Side-chain changes in a nanobody directed at a flavobacterial FMN reductase-like protein

A glutamate projects from a β-strand of the target, close to a helix that offers leucines and a threonine among charged neighbours. It marks the site examined here, on an NADPH-dependent FMN reductase-like domain-containing protein from a Flavobacteriales bacterium. The binder was a nanobody of 121 residues. All structures and binding outcomes were computed, and none was measured.

Target sequence: MKKVVLISTSLSATSKSASLIQSAAEQLKTAELIDLRQLSIPFCDGRKIEDYSKEIQLLFKTIEEADALVFGFPIYCYSISGVLKNFIDIFSHAMNGKRFGICAAAGSKLSYLAIADLHKIMQFQSNAIGVHPAVVADYTDFENDKPSLDIKERIQRMIAEL

Starting nanobody sequence: QVQLQESGGGVVGPGGSLRLACAFSGRTDNIHRVAWFRQTPGEERDFVAAIRVIIGATSYGDFVEGRFTITRDNAKNTVNLQMNFLKPEDTADYYCAASESDYWNGEFDYWGQGTQVTVSS

The predicted pose of the binder on its target:
Amino acid sequence: MKKVVLISTSLSATSKSASLIQSAAEQLKTAELIDLRQLSIPFCDGRKIEDYSKEIQLLFKTIEEADALVFGFPIYCYSISGVLKNFIDIFSHAMNGKRFGICAAAGSKLSYLAIADLHKIMQFQSNAIGVHPAVVADYTDFENDKPSLDIKERIQRMIAEL
Amino acid sequence: QVQLQESGGGVVGPGGSLRLACAFSGRTDNIHRVAWFRQTPGEERDFVAAIRVIIGATSYGDFVEGRFTITRDNAKNTVNLQMNFLKPEDTADYYCAASESDYWNGEFDYWGQGTQVTVSS
């Protein structure tokens, strides 16, 4: 049974991407969901992982031991969020060779630009492979603050490729 | 050396909400995982939710379907389970459990006495 670690990187209290990644976690039997709203992750400053806090070192080990990853993020400025980029800056060496899924909240039809950026970053930095489909949702894809049935089915297809 | 005390159980109608709390005391600095389980008499214990205390990582049992949320309050040494949209099938004794290990191996070192949740029409 694959161990999947899901990382929710939105810092908003009313996050749509957090709702997406929560739905993904519910469809997995051996998943752990990490919510960055509950952690104090500093900006990357080039230090070795061993020089960060115990919290960061344990998080690194957790990612390293995962069989696959899922990233949840809002699309900002046609790309991944700064929070997700900083997370990758710190933890990329724990992600080497892993498959990963995408749960993104979009406000624009140009969402493919953010998806392409994440694929590029992960492939060249970590030799990591983004699975298809990416799950990308806008405000119309939610019912009572939960993803629609169509989005839940797309999440299922993404999970099957992890 | 670690004591767990559940609270917050009770009787509620379908669609209602309850908030369970697990307070731990004693030598709590070694606690790495806290989980909730539930059990109906004569049945196997069901995994409900777990949280890793240091990094806040959470996991949920299949039947939860986004209705429950586990959170931690390290200042109060508590772990809470917010239960929304309760169904009659959620009727059970709810137990908290704690482990001194970060490794998930299905074993827990400490168990509480349980709190009853009853969802009646």

Residues are numbered sequentially along each chain, without an antibody numbering scheme. In the starting model, the binder's CDR2 spanned the target's Glu32 strand and the helix bearing Leu58, Leu59 and Thr62, while CDR3 also reached that helix. Each trial was made on, and compared with, the best design so far, called the parent sequence.

Trial 1. Arg52Leu changed a CDR2 arginine that formed a salt bridge with the target's Glu32 and both hydrogen-bonded to and lay against its Thr62. The variant looked, in prediction, like a far worse binder than the parent sequence. No reliable complex emerged, plausibly because leucine offers neither the charge nor the hydrogen-bond donors of arginine.

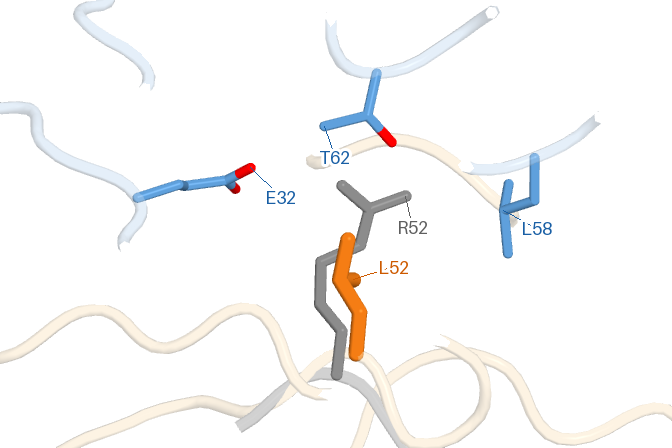
Arg52Leu beside the target's Glu32, Leu58 and Thr62, with the old side chain gray, the new one orange and target residues blue. The close-ups each come from a single predicted structure, whose polar contacts are dashed; a bond that most other predictions lack is treated as absent in the text.

Trial 2. Ala57Val enlarged a CDR2 residue that rested against the target's Glu32. Versus the parent sequence, it was predicted to bind far worse. The nanobody could not be placed with confidence, which suggests little room for a branched side chain so near the target's strand.

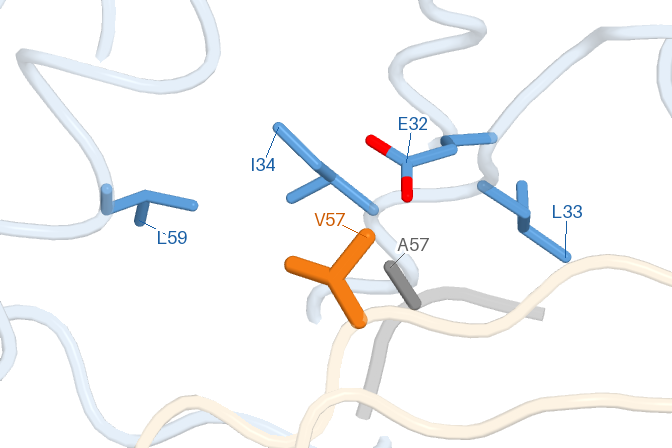
Ala57Val with the target's Glu32, Leu33, Ile34 and Leu59.

Trial 3. Ile54Asn replaced a CDR2 isoleucine lying on the target's Glu55 and Leu58. Carrying this change, the binder was expected to attach much less firmly. Its position became uncertain, probably because a polar amide makes a poor cover for the target's leucine.

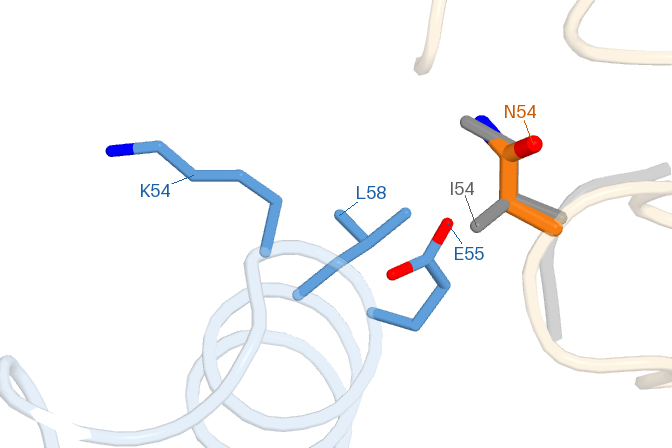
The binder's Ile54Asn with the target's Lys54, Glu55 and Leu58.

Trial 4. Arg52Leu, Gly56Asn, Ala57Leu and Ser59Arg were combined in CDR2. The arginine and alanine had met the target's Glu32, while the glycine and serine only grazed its Leu33 and Ala31, respectively. The modelled interaction suffered greatly, and no dependable pose was found. Arg52Leu had been enough to do this alone, so the other changes could not be judged.

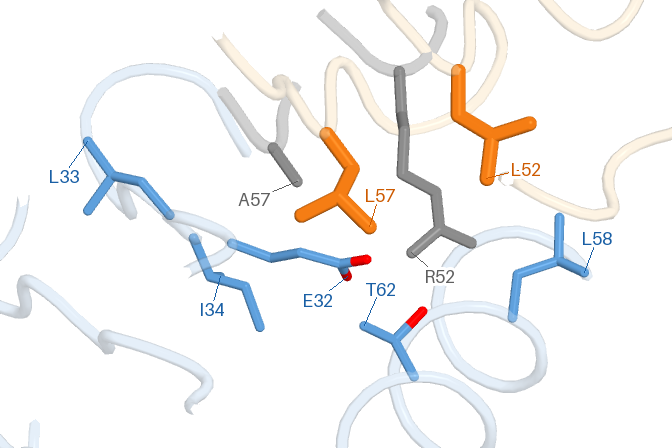
Ala57Leu and Arg52Leu with the target's Glu32, Leu33, Ile34, Leu58 and Thr62.

Trial 5. Thr58Ile altered a CDR2 residue that hydrogen-bonded to the backbone of the target's Leu33 through both its own backbone and its hydroxyl. The binder bearing it was predicted to stick about as well as the parent sequence, which was retained. Isoleucine kept the backbone bond and leaned on the target's Leu33, a nonpolar contact that may have offset the lost hydroxyl.

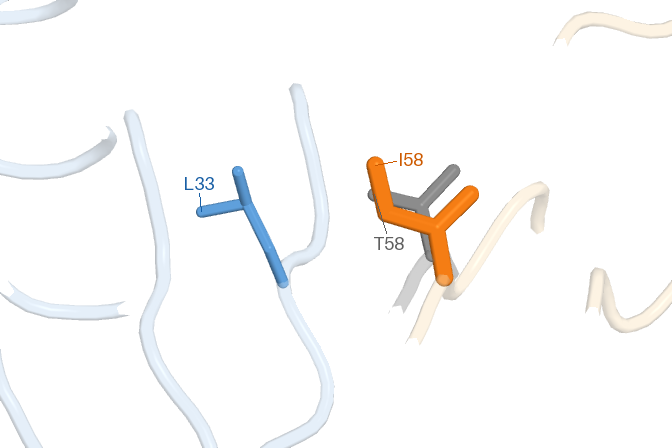
Thr58Ile beside the target's Leu33.

Trial 6. Ala57Gln, Thr58Asp, Ser59Ala and Asp102Leu were made together. The three CDR2 residues had followed the target's strand at Glu32, Leu33 and, faintly, Ala31, while Asp102 of CDR3 lay on its Leu58. The computed variant looked like a far worse binder and had no trustworthy pose. Crowding at binder position 57 or a new acid near the target's Glu32 might explain this, but neither was isolated.

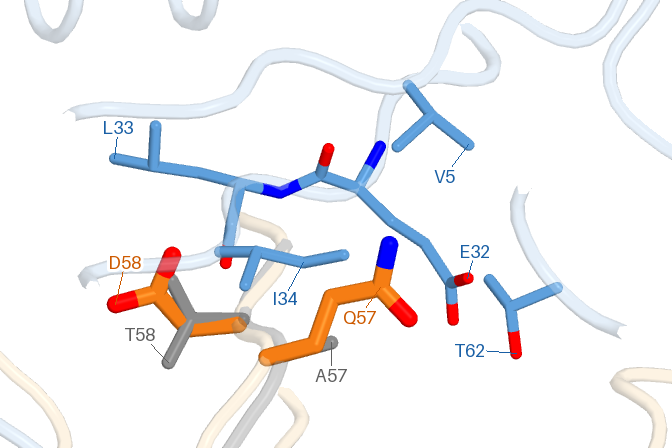
Thr58Asp and Ala57Gln, laid onto the parent's pose, with the target's Val5, Glu32, Leu33, Ile34 and Thr62.

Trial 7. Ile55Phe exchanged a CDR2 isoleucine seated against the target's Leu58, Leu59 and Thr62. Predicted binding was far worse than for the parent sequence, and no convincing complex formed. Since both residues are hydrophobic, the size or flatness of the ring was the likelier difficulty.

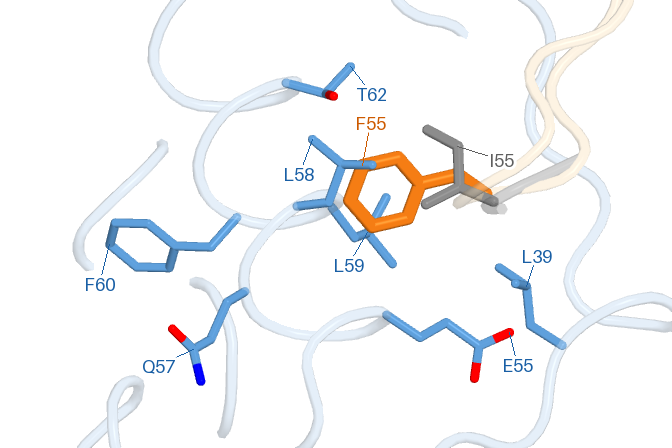
Ile55Phe, laid onto the parent's pose, with target residues including Leu39, Leu58, Leu59 and Thr62.

Trial 8. Arg52Asn put a neutral amide in place of the arginine that linked the target's Glu32 and Thr62. With it, the nanobody was expected to attach much less firmly, and its placement was unresolved. Asparagine can donate hydrogen bonds, but presumably lacked the reach and charge required.

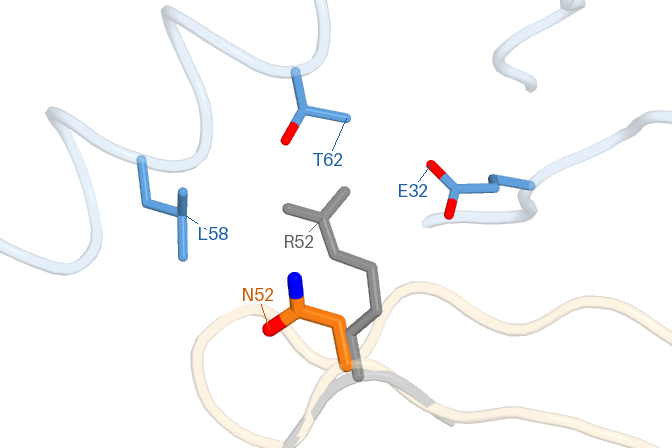
Arg52Asn with the target's Glu32, Leu58 and Thr62.

Trial 9. Ile55Thr substituted a smaller, polar residue for the isoleucine touching the target's Leu58, Leu59 and Thr62. The predicted interaction suffered severely, leaving no reliable pose. Threonine kept the branching but probably supplied too little nonpolar surface for the target's leucines.

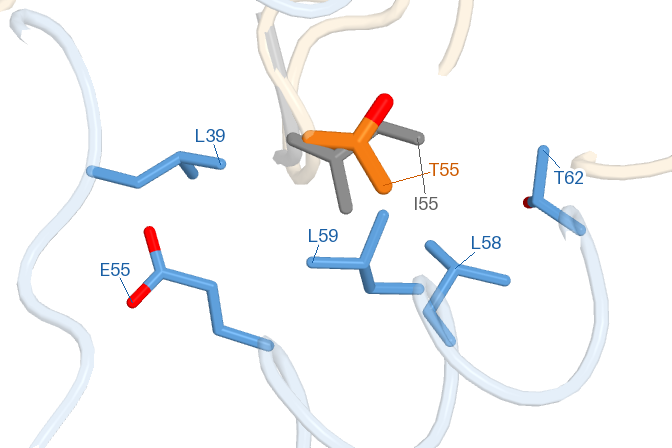
Ile55Thr, laid onto the parent's pose, with the target's Leu39, Glu55, Leu58, Leu59 and Thr62.

Trial 10. Arg52Lys conserved the positive charge of the residue paired with the target's Glu32 and bonded to its Thr62. This binder was modelled as sticking far worse than the parent sequence, with no settled position. Charge alone therefore seemed insufficient, and arginine's longer reach and broad guanidinium group may be needed to engage both partners.

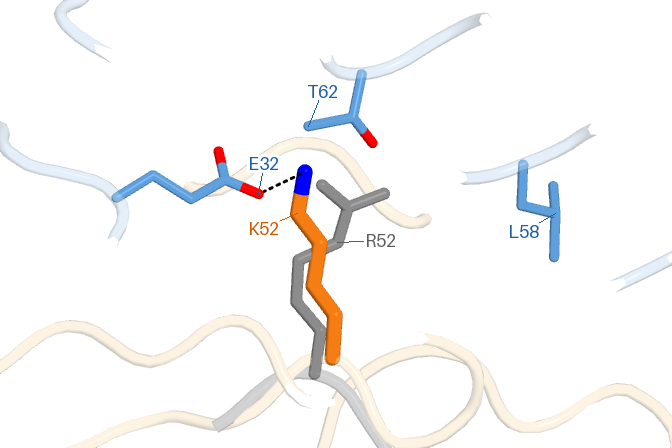
Arg52Lys with the target's Glu32, Leu58 and Thr62.

Trial 11. Ile55Val removed one carbon from the side chain resting on the target's Leu58, Leu59 and Thr62. The variant looked like a far worse binder in prediction, and could not be confidently placed. With larger and smaller replacements both disfavored, this patch appeared to demand a close match in shape.

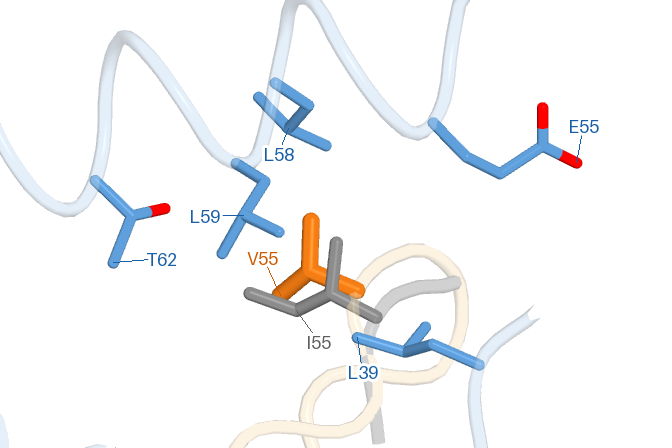
Ile55Val with the target's Leu39, Glu55, Leu58, Leu59 and Thr62.

Trial 12. Arg52Leu, Ile55Met, Ser59Ile and Asp102Asn changed, in that order, the partner of the target's Glu32, the isoleucine on its leucine patch, a serine brushing its Ala31 and an aspartate on its Leu58. Versus the parent sequence, computed binding was far worse, with no credible pose. Losing the arginine could account for this, so methionine's fit at binder position 55 remained unknown.

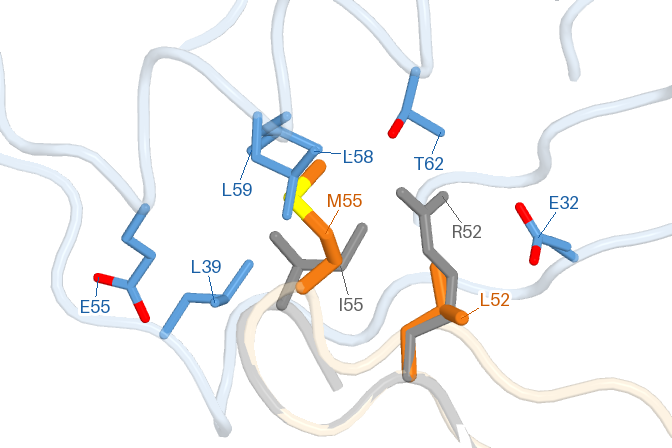
Ile55Met and Arg52Leu, laid onto the parent's pose, with target residues including Glu32, Leu58, Leu59 and Thr62.

Trial 13. Asp102Phe replaced the CDR3 aspartate that lay against the target's Leu58. Carrying it, the binder was predicted to attach more firmly, and this variant became the parent sequence. The ring covered the target's Leu58 and Lys61, whose hydrocarbon surfaces probably suit it better than a carboxylate. The binder's Arg52 now lay against the target's Glu32, and its Tyr103 against Glu65. Lost were the binder's Arg52 hydrogen bond to Thr62, its Ile54 contact with Glu55 and its Ala57 contact with Glu32.

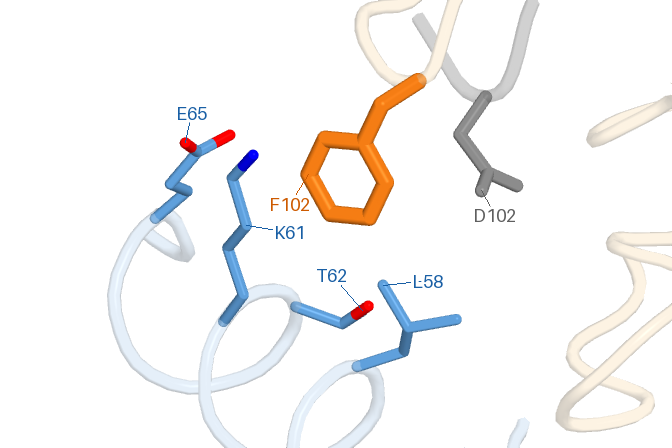
Asp102Phe with the target's Leu58, Lys61, Thr62 and Glu65.

Trial 14. Tyr103Lys changed a CDR3 tyrosine that rested on the target's Lys61 and Glu65 and hydrogen-bonded to the latter. The modelled interaction benefited greatly, and the change joined Asp102Phe in the parent sequence. Lysine itself scarcely reached the target's Glu65, so its own contacts did not explain the gain. Elsewhere, the binder's Arg52, Ile54 and Ser59 settled against the target's Thr62, Glu55 and Glu32, respectively. Removing the ring may have let CDR2 seat better, and positive charge may suit the nearby acids.

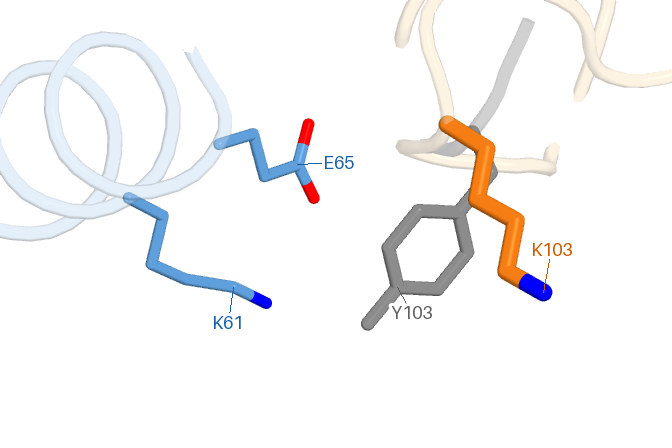
Tyr103Lys with the target's Lys61 and Glu65.

Trial 15. Arg52Phe replaced an arginine that by now formed salt bridges with the target's Glu32 and Glu65 and lay against Glu32 and Thr62, though close to the like charge of the target's Lys3. The binder bearing it was expected to stick far worse than the parent sequence, and no reliable complex emerged. Any relief of repulsion was apparently outweighed by losing both salt bridges.

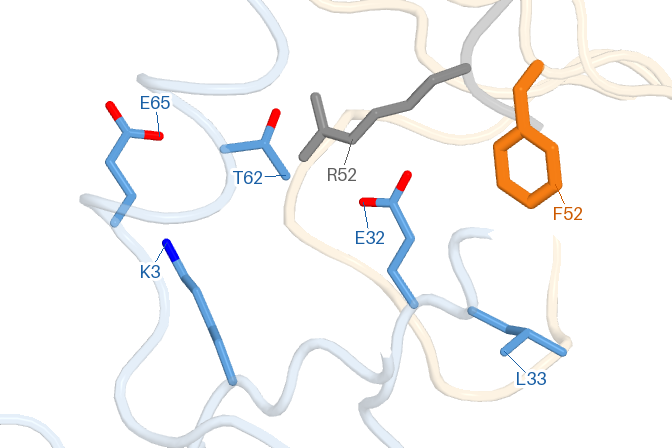
Arg52Phe with the target's Lys3, Glu32, Leu33, Thr62 and Glu65.

Trial 16. Ile31Leu in CDR1, Ile54Val in CDR2, and Glu107Pro and Phe108Trp in CDR3 were introduced together. Only Ile54 had steadily touched the target, at Glu55 and Leu58. The variant looked like a better binder in prediction, and all four changes entered the parent sequence. Valine kept both contacts, while the other three still made no steady ones. The binder's Arg52 no longer sat near the target's Lys3, its Ile55 lost a contact with Glu55, and its framework Arg72 lost a hydrogen bond to the Gln38 backbone. Altered loop shape or reduced repulsion may have helped, but no single change could be credited.

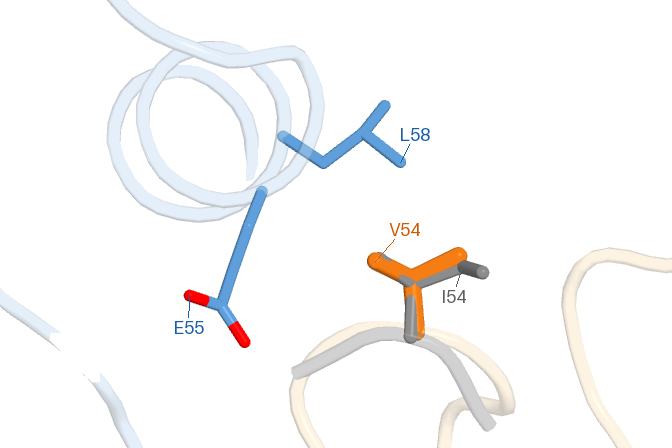
Ile54Val with the target's Glu55 and Leu58.

Trial 17. Trp104Thr shrank a CDR3 residue that spread over the target's Lys3, Thr30 and Glu65 and bonded to Glu65 through its backbone. Predicted binding was worse than for the parent sequence. Threonine made only a hydrogen bond to the target's Lys3. The binder's Phe102 gained contact with the target's Glu65, but its Arg52 lost the salt bridge there. The indole had probably both covered surface and helped to hold that pairing in place.

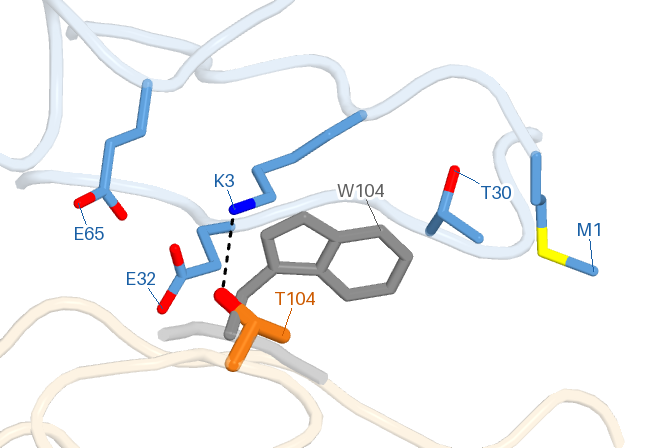
Trp104Thr with the target's Met1, Lys3, Thr30, Glu32 and Glu65.

Trial 18. Ile55Trp placed the largest side chain where isoleucine met the target's Leu58, Leu59 and Thr62. With this change the binder was expected to attach much less firmly, and its pose was undetermined. Like phenylalanine, tryptophan was probably too bulky for a patch that seemed to fit isoleucine closely.

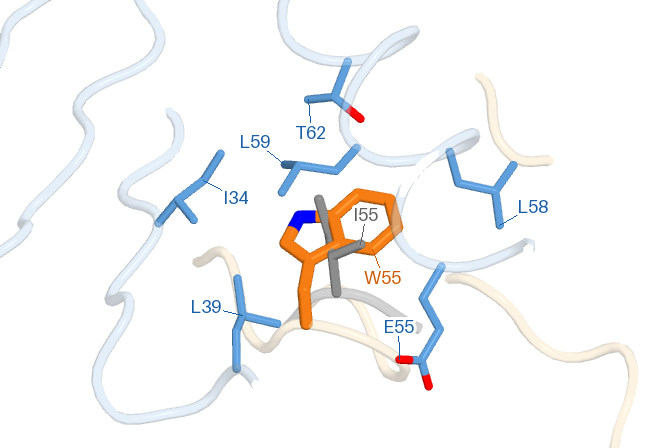
Ile55Trp with the target's Ile34, Leu39, Glu55, Leu58, Leu59 and Thr62.

The best design overall came from trial 16 and carried Ile31Leu, Ile54Val, Asp102Phe, Tyr103Lys, Glu107Pro and Phe108Trp. It was predicted to bind far better than the starting nanobody, with a confidently modelled interface.

Final nanobody sequence: QVQLQESGGGVVGPGGSLRLACAFSGRTDNLHRVAWFRQTPGEERDFVAAIRVVIGATSYGDFVEGRFTITRDNAKNTVNLQMNFLKPEDTADYYCAASESFKWNGPWDYWGQGTQVTVSS

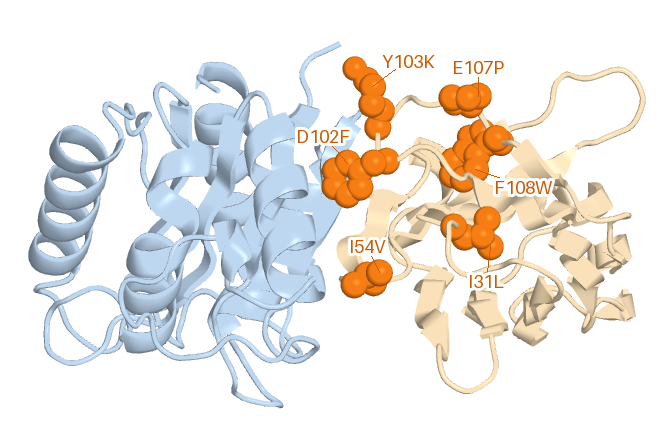
The whole final complex, with the target pale blue, the binder pale orange and side chains that differ from the start as orange spheres.

The predictions favored a binder that joins the target's Glu32 and Glu65 through an arginine at position 52 and fills the Leu58, Leu59 and Thr62 patch with an isoleucine at 55. Around this core they favored a branched nonpolar residue at 54, phenylalanine at 102 over the target's helix, and tryptophan at 104 across its Lys3, Thr30 and Glu65. Lysine was preferred to tyrosine at 103, despite making little contact. Binder position 58 bonded to the target's Leu33 through its backbone and accepted threonine or isoleucine, while Ser59 rested on the target's Glu32 and framework Asp62 paired with its Lys29. The predictions argued against replacing the binder's Arg52 or Ile55, even conservatively, and against a polar amide at 54, added bulk at 57 or a small residue at 104.